The target is a sulfurtransferase from a Flammeovirgaceae bacterium, possibly just one domain of it. Its sequence is: MKEIQDLIKSGSIIIDVRSNEEFREGHVSSSVNIPLNEVVNRIDEFKSIEQPFLLCCLSGHRSEQASEYLQSMNIECVNAGGWQQLQSWLSDHSD

The binder is a nanobody, numbered sequentially along its chain rather than by an antibody scheme. It starts as: QVQLQESGGGLEQAGDSLRLSCAASGLTFRANLAGWFRQAPGKEREFVAYITGRDGSTYYTNSVKGRFTISRDNAKNTVYLQMNSLKPEDTAVYYCARSIYRTPRDSESDMHYWGQGTQVTVSS

Backbone model:
């Protein structure tokens, strides 16, 4: 949690790996949606993103799967868990 | 609430200079691809300039090379476009844009966040 907060303050990008439909219904406003099932086919896109970046989803399970895969490909990223907890933290600490 | 806010537009004479600014708020990242696009009346929006996040490399459309300079201030999360030797053909609404990518991969489709636009008018 503290590491995640420090990464956000340093300007790390937040990737939401939920479905497009879930993302449209509500998401962290500064996050970008790349659904979990597209991660393998879109690996080159992740290599174009500034590292380390954060991954989130509903409960942290999908983002853990994504982070483990990307890390195995030598891509620096961190599982940030559920998007609502992350959004709540950002609302409390907005500058 | 991610917002990109352009400023500095206005009415200028041909040959004059103008500097546009684009400040970002609510955006958690700073060192990414940023760009300027423009749209003249009745035309499609076109690429003007990019600046890459990592090494600060710049790219320009041919019609502005040598006249326009893109730059950025990461501490202020602000991107600039210095427009020198303005021509009537530069008349357009200018949009700033930001991407999660470090470098250009394609064109306009690489951009994830857009400003509202600022009008630049250059009279002959």
């Amino acid at each position: 949690m503290k590491e995640i907060q420090d990464l956000i303050k340093s300007g790390s990008i937040i990737i939401d790996v939920r479905s497009n439909e879930e993302f449209r219904e509500g998401h962290v406003s500064s996050s970008v949606n790349i659904p979990l099932n597209e991660v393998v086919n879109r690996i080159d896109e992740f290599k174009s993103i500034e590292q380390p970046f954060l991954l989130c989803c509903l409960s942290g399970h999908r983002s853990e799967q994504a982070s483990e895969y990307l890390q195995s490909m030598n891509i620096e990223c961190v599982n940030a868990g559920g998007w609502q907890q992350l959004q709540s933290w950002l609302s409390d600490h907005s500058d | 609430q991610v917002q990109l806010q352009e400023s500095g537009g206005g009415l200028e004479q041909a040959g004059d200079s103008l500097r546009l600014s684009c400040a970002a708020s609510g955006l958690t990242f700073r060192a990414n691809l940023a760009g300027w696009f423009r749209q003249a009346p009745g035309k499609e929006r076109e690429f003007v300039a990019y600046i890459t996040g990592r090494d600060g490399s710049t790219y320009y459309t041919n019609s502005v090379k040598g006249r326009f300079t893109i730059s950025r201030d990461n501490a202020k999360n602000t991107v600039y476009l210095q427009m020198n030797s303005l021509k009537p053909e530069d008349t357009a609404v200018y949009y700033c844009a930001r991407s999660i990518y470090r470098t250009p991969r394609d064109s306009e489709s690489d951009m994830h966040y857009w400003g509202q636009g600022t009008q630049v008018t250059v009279s002959s």

The site includes the target's hydrophobic Ile13, Val32 and Ile49, bordered by Ser30, Ser48 and the acidic Glu45 and Glu50. The starting binder reaches it mostly through its CDR3 loop. All structures and outcomes here come from computer prediction, and no binding was measured.

## Round 1: Gly26Leu and Tyr101Ile

The binder's Gly26, in CDR1, grazes the target's Ser30. Its Tyr101, in CDR3, hydrogen-bonds to the target's Glu45 and rests against Glu45, Ser48 and Ile49. Consider replacing both, which tends to worsen predicted binding.

No reliable binding pose emerges, and the starting design stays. Isoleucine lacks tyrosine's flat ring and hydroxyl, while leucine restricts a flexible backbone, so either could be responsible.

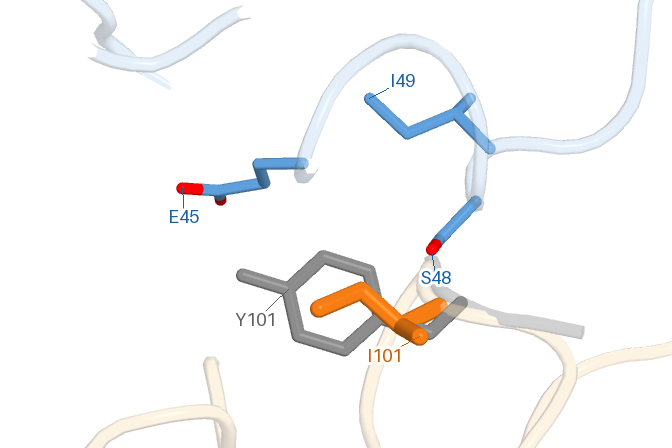
Tyr101Ile beside the target's Glu45, Ser48 and Ile49, with the old side chain gray, the new one orange and target residues blue. These views use one predicted model apiece and draw its polar contacts as dashes; the text counts only contacts that most of the models share.

## Round 2: Phe29Ser and Asn32Asp

In CDR1, Phe29 lies against the target's Ile13, and Asn32 brushes Ile13 and Glu50. For the binder carrying both changes, predicted association is favored over the running best, so both are kept.

Ser29 only skims the target's Ser10 and Gly11, and Asp32 puts a negative charge near Glu50, normally a liability. However, the binder's Arg30 gains a salt bridge to Glu50. The loop may have resettled to allow this, though neither change can be credited alone.

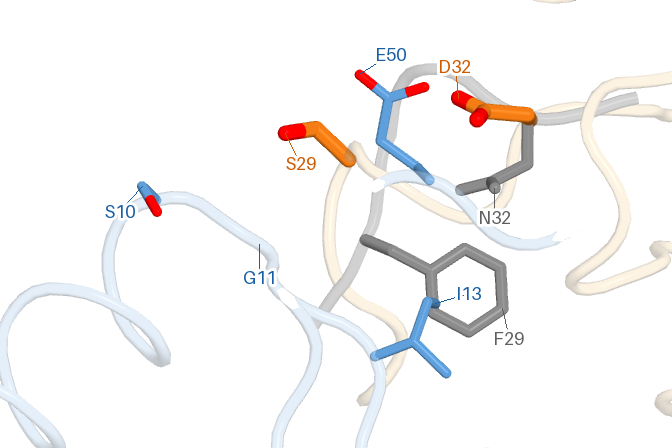
Phe29Ser and Asn32Asp with the target's Ser10, Gly11, Ile13 and Glu50.

## Round 3: Ser29Leu and Tyr101Asn

The binder's Ser29 lightly touches the target's Ser10 and Gly11, while Tyr101 still meets Glu45, Ser48 and Ile49. With these changes, the binder is predicted to hold the target far less firmly.

It finds no convincing pose, and the pair is dropped. Asparagine can hydrogen-bond but offers little surface to cover Ile49; leucine might also disturb CDR1.

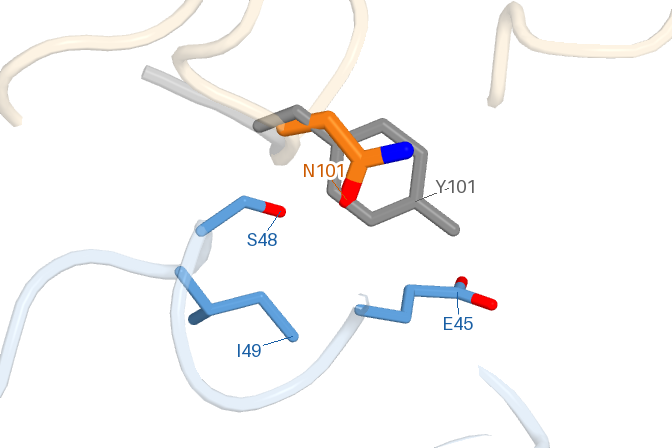
Tyr101Asn with the target's Glu45, Ser48 and Ile49.

## Round 4: Ser29Tyr and Tyr101Phe

The same binder positions change, Ser29 near the target's Gly11 and Tyr101 with its hydrogen bond to Glu45. As long as this pair is included, the binder is expected to fall far short of the running best.

No dependable pose results, and neither change is kept. A ring is added at one position and a hydroxyl removed at the other, and this round cannot separate their effects.

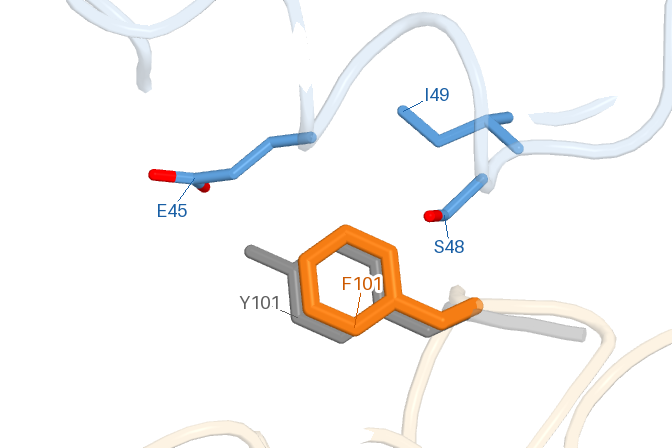
Tyr101Phe with the target's Glu45, Ser48 and Ile49.

## Round 5: Arg54Tyr and Tyr113Asp

Arg54, in CDR2, forms a salt bridge with the target's Glu50. Tyr113, in CDR3, leans on the target's Ser30 and hydrogen-bonds to its backbone. Consider changing both, which sharply worsens predicted binding.

The pose becomes uncertain and the pair is discarded. Tyrosine cannot replace arginine's charge, and aspartate is probably too short to stand in for tyrosine.

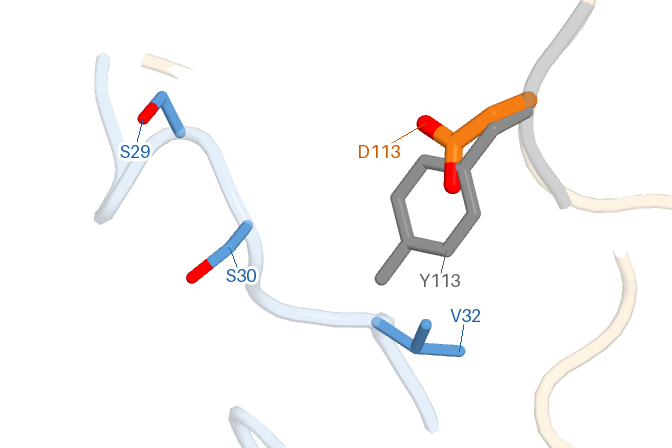
Tyr113Asp with the target's Ser29, Ser30 and Val32.

## Round 6: Tyr101Trp and Arg102Glu

Tyr101 sits on the target's Glu45, Ser48 and Ile49. Its neighbor Arg102 hydrogen-bonds to the target's backbone at Lys47 and Ser48 and lies against Ser48 and Glu50. For the binder carrying these changes, predicted association is strongly disfavored relative to the running best.

No credible pose remains, and both are rejected. Glutamate may be repelled by Glu50, and tryptophan may be too large.

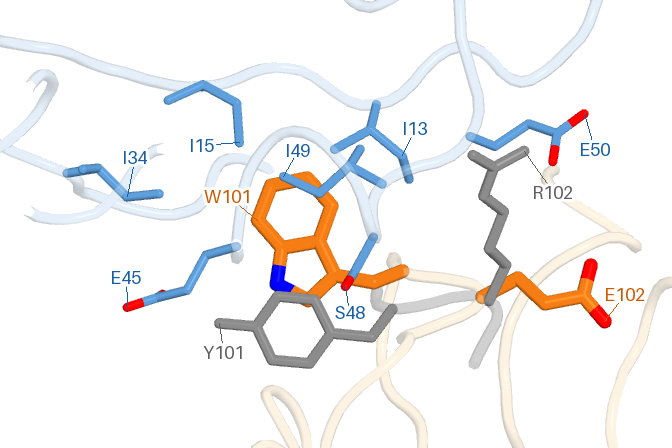
Tyr101Trp and Arg102Glu, laid onto the earlier design's pose, near the target's Glu45, Ser48, Ile49 and Glu50.

## Round 7: Tyr101Phe and Met111Tyr

Tyr101 has its hydrogen bond to the target's Glu45, while Met111, also in CDR3, makes no consistent contact. With both changed, the binder is predicted to hold the target more firmly, and becomes the running best.

Phe101 still packs against Glu45 and Ile49, and the binder's Arg102 gains a hydrogen bond to the backbone of the target's Ser48. Tyr111 makes no lasting contact, so any contribution is probably indirect. The hydroxyl at 101 appears dispensable, which casts suspicion on Ser29Tyr in round 4.

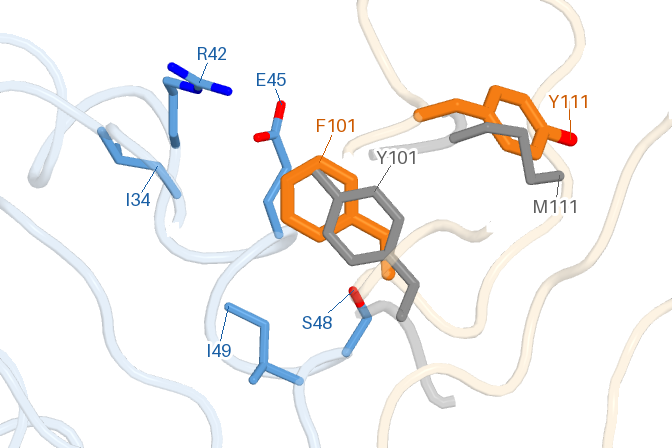
Tyr101Phe and Met111Tyr with the target's Ile34, Arg42, Glu45, Ser48 and Ile49.

## Round 8: Leu27Gln and Ile100Leu

Leu27, in CDR1, grazes the target's Gly11, and Ile100, in CDR3, nestles against Ile13, Val32 and Ile49. As long as both changes are included, the binder is expected to trail the running best badly.

There is no trustworthy pose, so neither survives. Leucine matches isoleucine in size but branches farther from the backbone, which may spoil the fit. Polar glutamine could also unsettle CDR1.

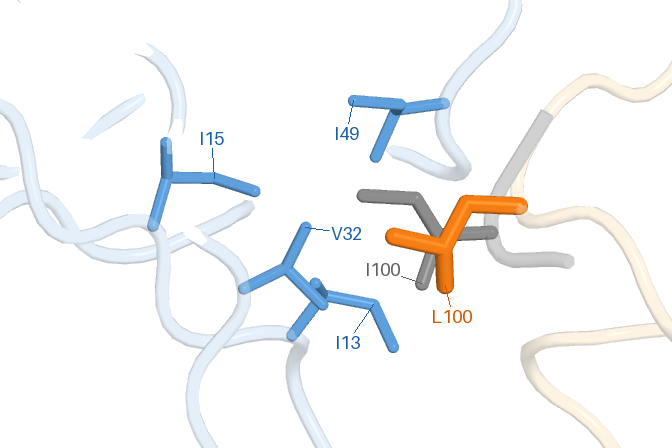
Ile100Leu with the target's Ile13, Ile15, Val32 and Ile49.

## Round 9: Phe101Leu and Tyr113Glu

Phe101 covers the target's Glu45 and Ile49, while Tyr113 hydrogen-bonds to the backbone of Ser30 and here touches Val32. Consider this pair, which greatly weakens predicted binding.

The binder has no clear pose, and the running best stands. Both changes remove an aromatic ring, plausibly costing packing, and glutamate brings a charge toward hydrophobic Val32.

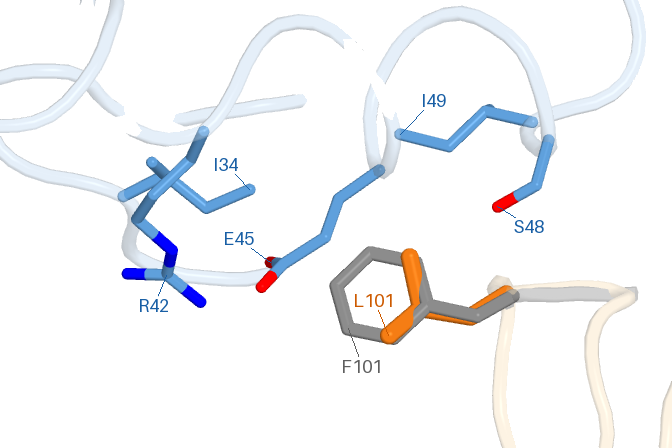
Phe101Leu, laid onto the earlier design's pose, near the target's Glu45, Ser48 and Ile49.

## Round 10: Arg30His and Phe101Arg

The binder's Arg30 runs along the target's Ser12, Ile13 and Glu50 and hydrogen-bonds to the backbone of Gln51. Phe101 rests on Glu45 and Ile49. For the binder carrying both changes, predicted association is heavily disfavored.

No pose is well supported, and both are dropped. Histidine lacks arginine's reach. Arginine at 101 might pair with Glu45, but probably suits Ile49 poorly.

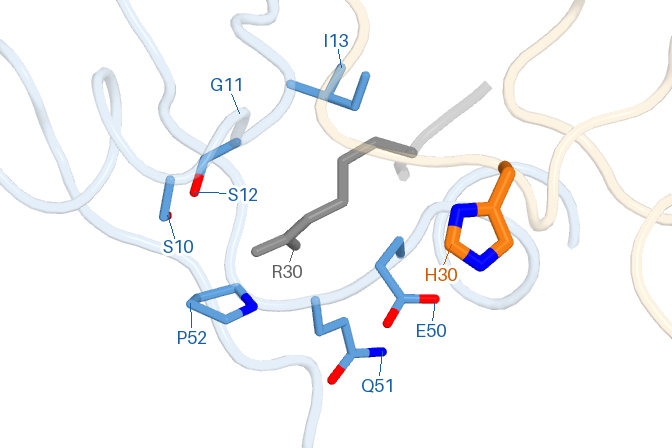
Arg30His, laid onto the earlier design's pose, near the target's Ser12, Ile13, Glu50 and Gln51.

## Round 11: Leu27Pro and Ile100Val

Leu27 just reaches the target's Gly11, and Ile100 contacts Ile13, Val32 and Ile49. With these changes, the binder is predicted to hold the target less firmly, so neither is kept.

Val100 touches the same three residues, while Pro27 has no regular contact. The binder's Gln1 and Arg30 even gain hydrogen bonds, to the target's Ser29 and the backbone of Ser10 respectively. The contacts do not explain the decline; valine may fill the space less completely, or proline may strain CDR1.

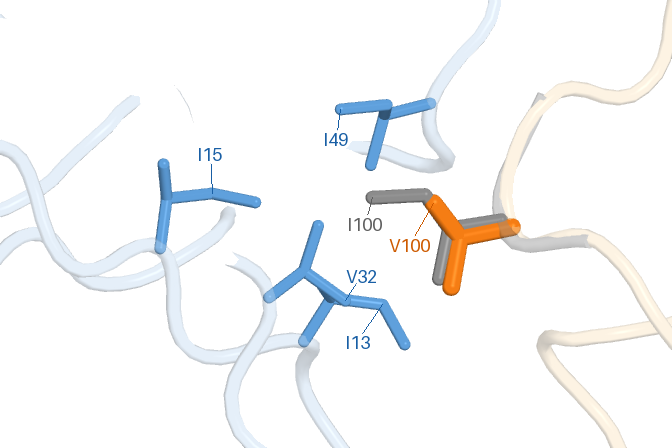
Ile100Val with the target's Ile13, Ile15, Val32 and Ile49.

## Round 12: Arg30Asn and Arg105Ser

The binder's Arg30 spans the target's Ser12, Ile13, Glu50 and Gln51, while Arg105, in CDR3, brushes Glu45 and Ser48. As long as both changes are included, the binder is expected to do much worse than the running best.

It has no reliable pose and is set aside. Removing two long, positive side chains probably weakens attraction to this acidic surface.

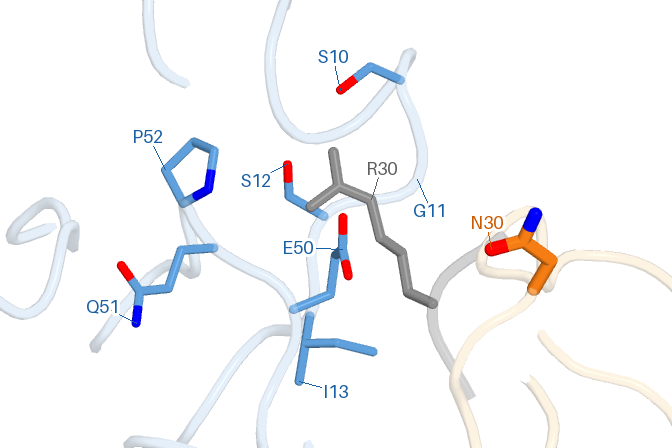
Arg30Asn, laid onto the earlier design's pose, near the target's Ser12, Ile13, Glu50 and Gln51.

## Round 13: Leu27Ile and Gly56Asp

Leu27 has only slight contact with the target's Gly11, and Gly56, in CDR2, has no consistent partner. Consider these two changes, which tend to improve predicted binding. Both are carried forward.

Neither new residue touches the target steadily, and the binder's Arg102 loses the hydrogen bond gained in round 7. The contacts offer no clear explanation, though an effect on loop shape is possible.

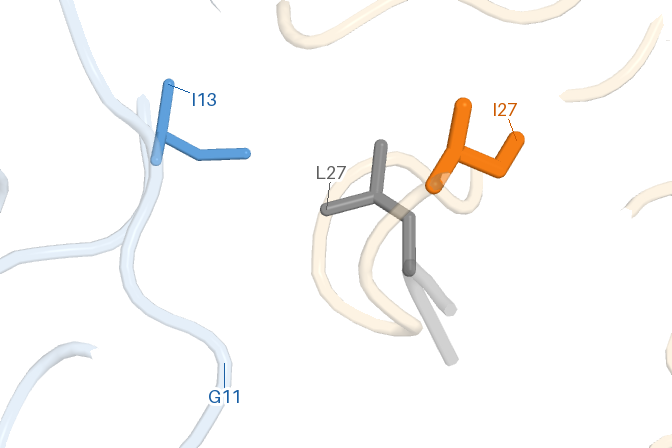
Leu27Ile with the target's Gly11 and Ile13.

## Round 14: Arg30Tyr and Arg105Lys

The binder's Arg30 now hydrogen-bonds to the target's Ser10 and the backbone of Pro52, lies along Gly11 through Ile13, and forms a salt bridge with Glu50. Arg105 hydrogen-bonds to Ser48. For the binder carrying both changes, predicted association is far less favorable, and the running best remains.

Tyr30 makes no stable contact, Lys105 merely skims the target's Glu45, and the binder's Val2 leaves the target's Ser30. Losing Arg30's network is a likely cause, although lysine also fails to preserve Arg105's bond.

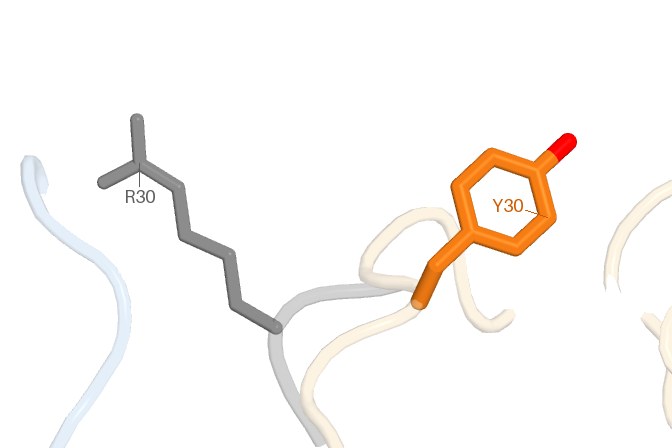
Arg30Tyr, with the old binder laid onto the new pose and no target residue close enough to draw.

## Round 15: Gly26Trp and Tyr113Leu

Gly26 grazes the target's Ser30, while Tyr113 packs against that serine and hydrogen-bonds to its backbone. With both replaced, the binder is predicted to hold the target much less firmly.

No convincing pose appears, and the pair is rejected. Leucine's side chain cannot hydrogen-bond, and tryptophan may be hard to accommodate in place of glycine.

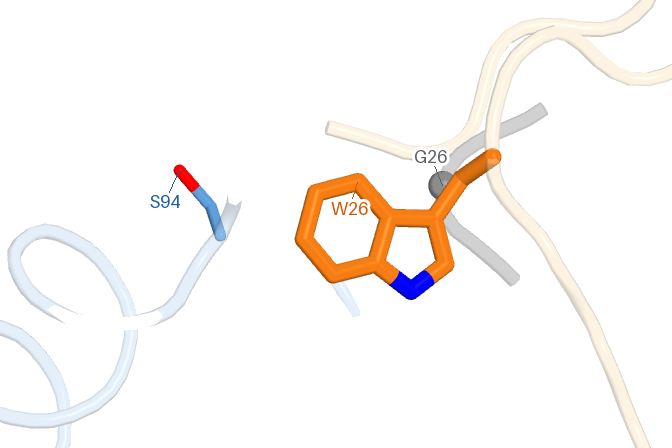
Gly26Trp, laid onto the earlier design's pose, with the target's Ser94.

## Round 16: Arg30His and Ala31Phe

The binder's Arg30 links the target's Ser10 through Ile13 with Glu50 and Pro52, and Ala31 lightly touches Ile13. As long as this pair is included, the binder is expected to underperform the running best by a wide margin. Neither change is kept.

His30 hydrogen-bonds to the backbone of Ser10 and Gly11, and Phe31 packs against Ile13, but the salt bridge from position 30 is gone. Elsewhere, the binder's Val2 and Arg102 gain hydrogen bonds to the target's backbone, while Thr28 and Arg105 each lose a hydrogen bond and Arg102 stops packing against Glu50. The new contacts apparently cannot compensate.

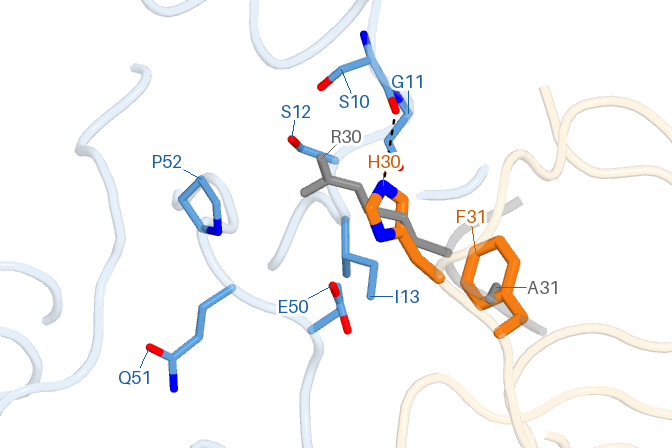
Arg30His and Ala31Phe with the target's Ser10, Gly11, Ile13, Glu50 and Pro52.

## Round 17: Ile100Tyr and Phe101Ala

Together, Ile100 and Phe101 cover the target's Ile13, Val32, Glu45 and Ile49. Consider changing both, which severely worsens predicted binding.

No dependable pose is found, and both are discarded. Tyrosine may overcrowd the hydrophobic patch, while alanine would leave Ile49 partly uncovered.

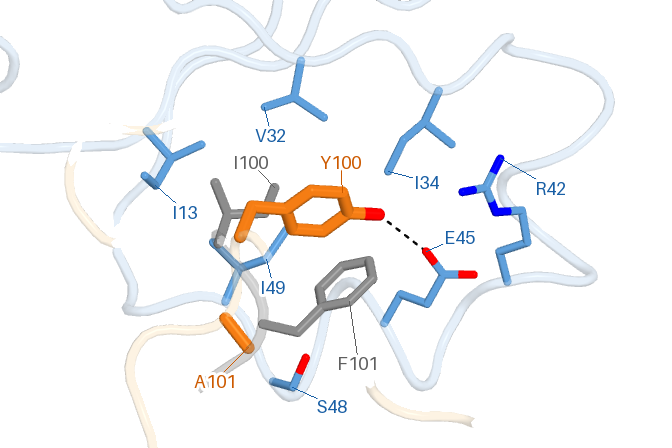
Ile100Tyr and Phe101Ala with the target's Ile13, Val32, Glu45 and Ile49.

## What this target wants

The best design overall comes from round 13 and carries Leu27Ile, Phe29Ser, Asn32Asp, Gly56Asp, Tyr101Phe and Met111Tyr. It is predicted to bind far better than the start, with moderate confidence in its interface. Its sequence is: QVQLQESGGGLEQAGDSLRLSCAASGITSRADLAGWFRQAPGKEREFVAYITGRDDSTYYTNSVKGRFTISRDNAKNTVYLQMNSLKPEDTAVYYCARSIFRTPRDSESDYHYWGQGTQVTVSS

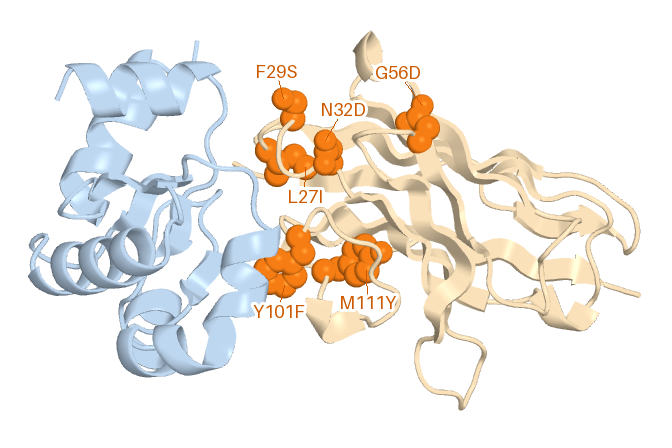
The final complex, with the target pale blue, the binder pale orange and side chains that differ from the start as orange spheres.

Because changes always come in pairs, preferences at single positions are inferences. The predictions favor a hydrophobic center, with the binder's Ile100 against the target's Ile13, Val32 and Ile49, and a phenylalanine-sized ring at 101 over Glu45 and Ile49.

Around it, they favor long, positive side chains. The binder's Arg30 and Arg102 both form salt bridges with the target's Glu50, and Arg105 hydrogen-bonds to Ser48. The binder's Tyr113 supplies a ring and a hydrogen bond at the target's Ser30, with Val2 alongside, while Thr28 meets the target's Gly11 and His112 its Val32.

The predictions favor keeping binder positions 26 and 29 small, and disfavor reshaping Ile100, removing the ring at 101 or 113, or replacing the interface arginines, especially Arg30.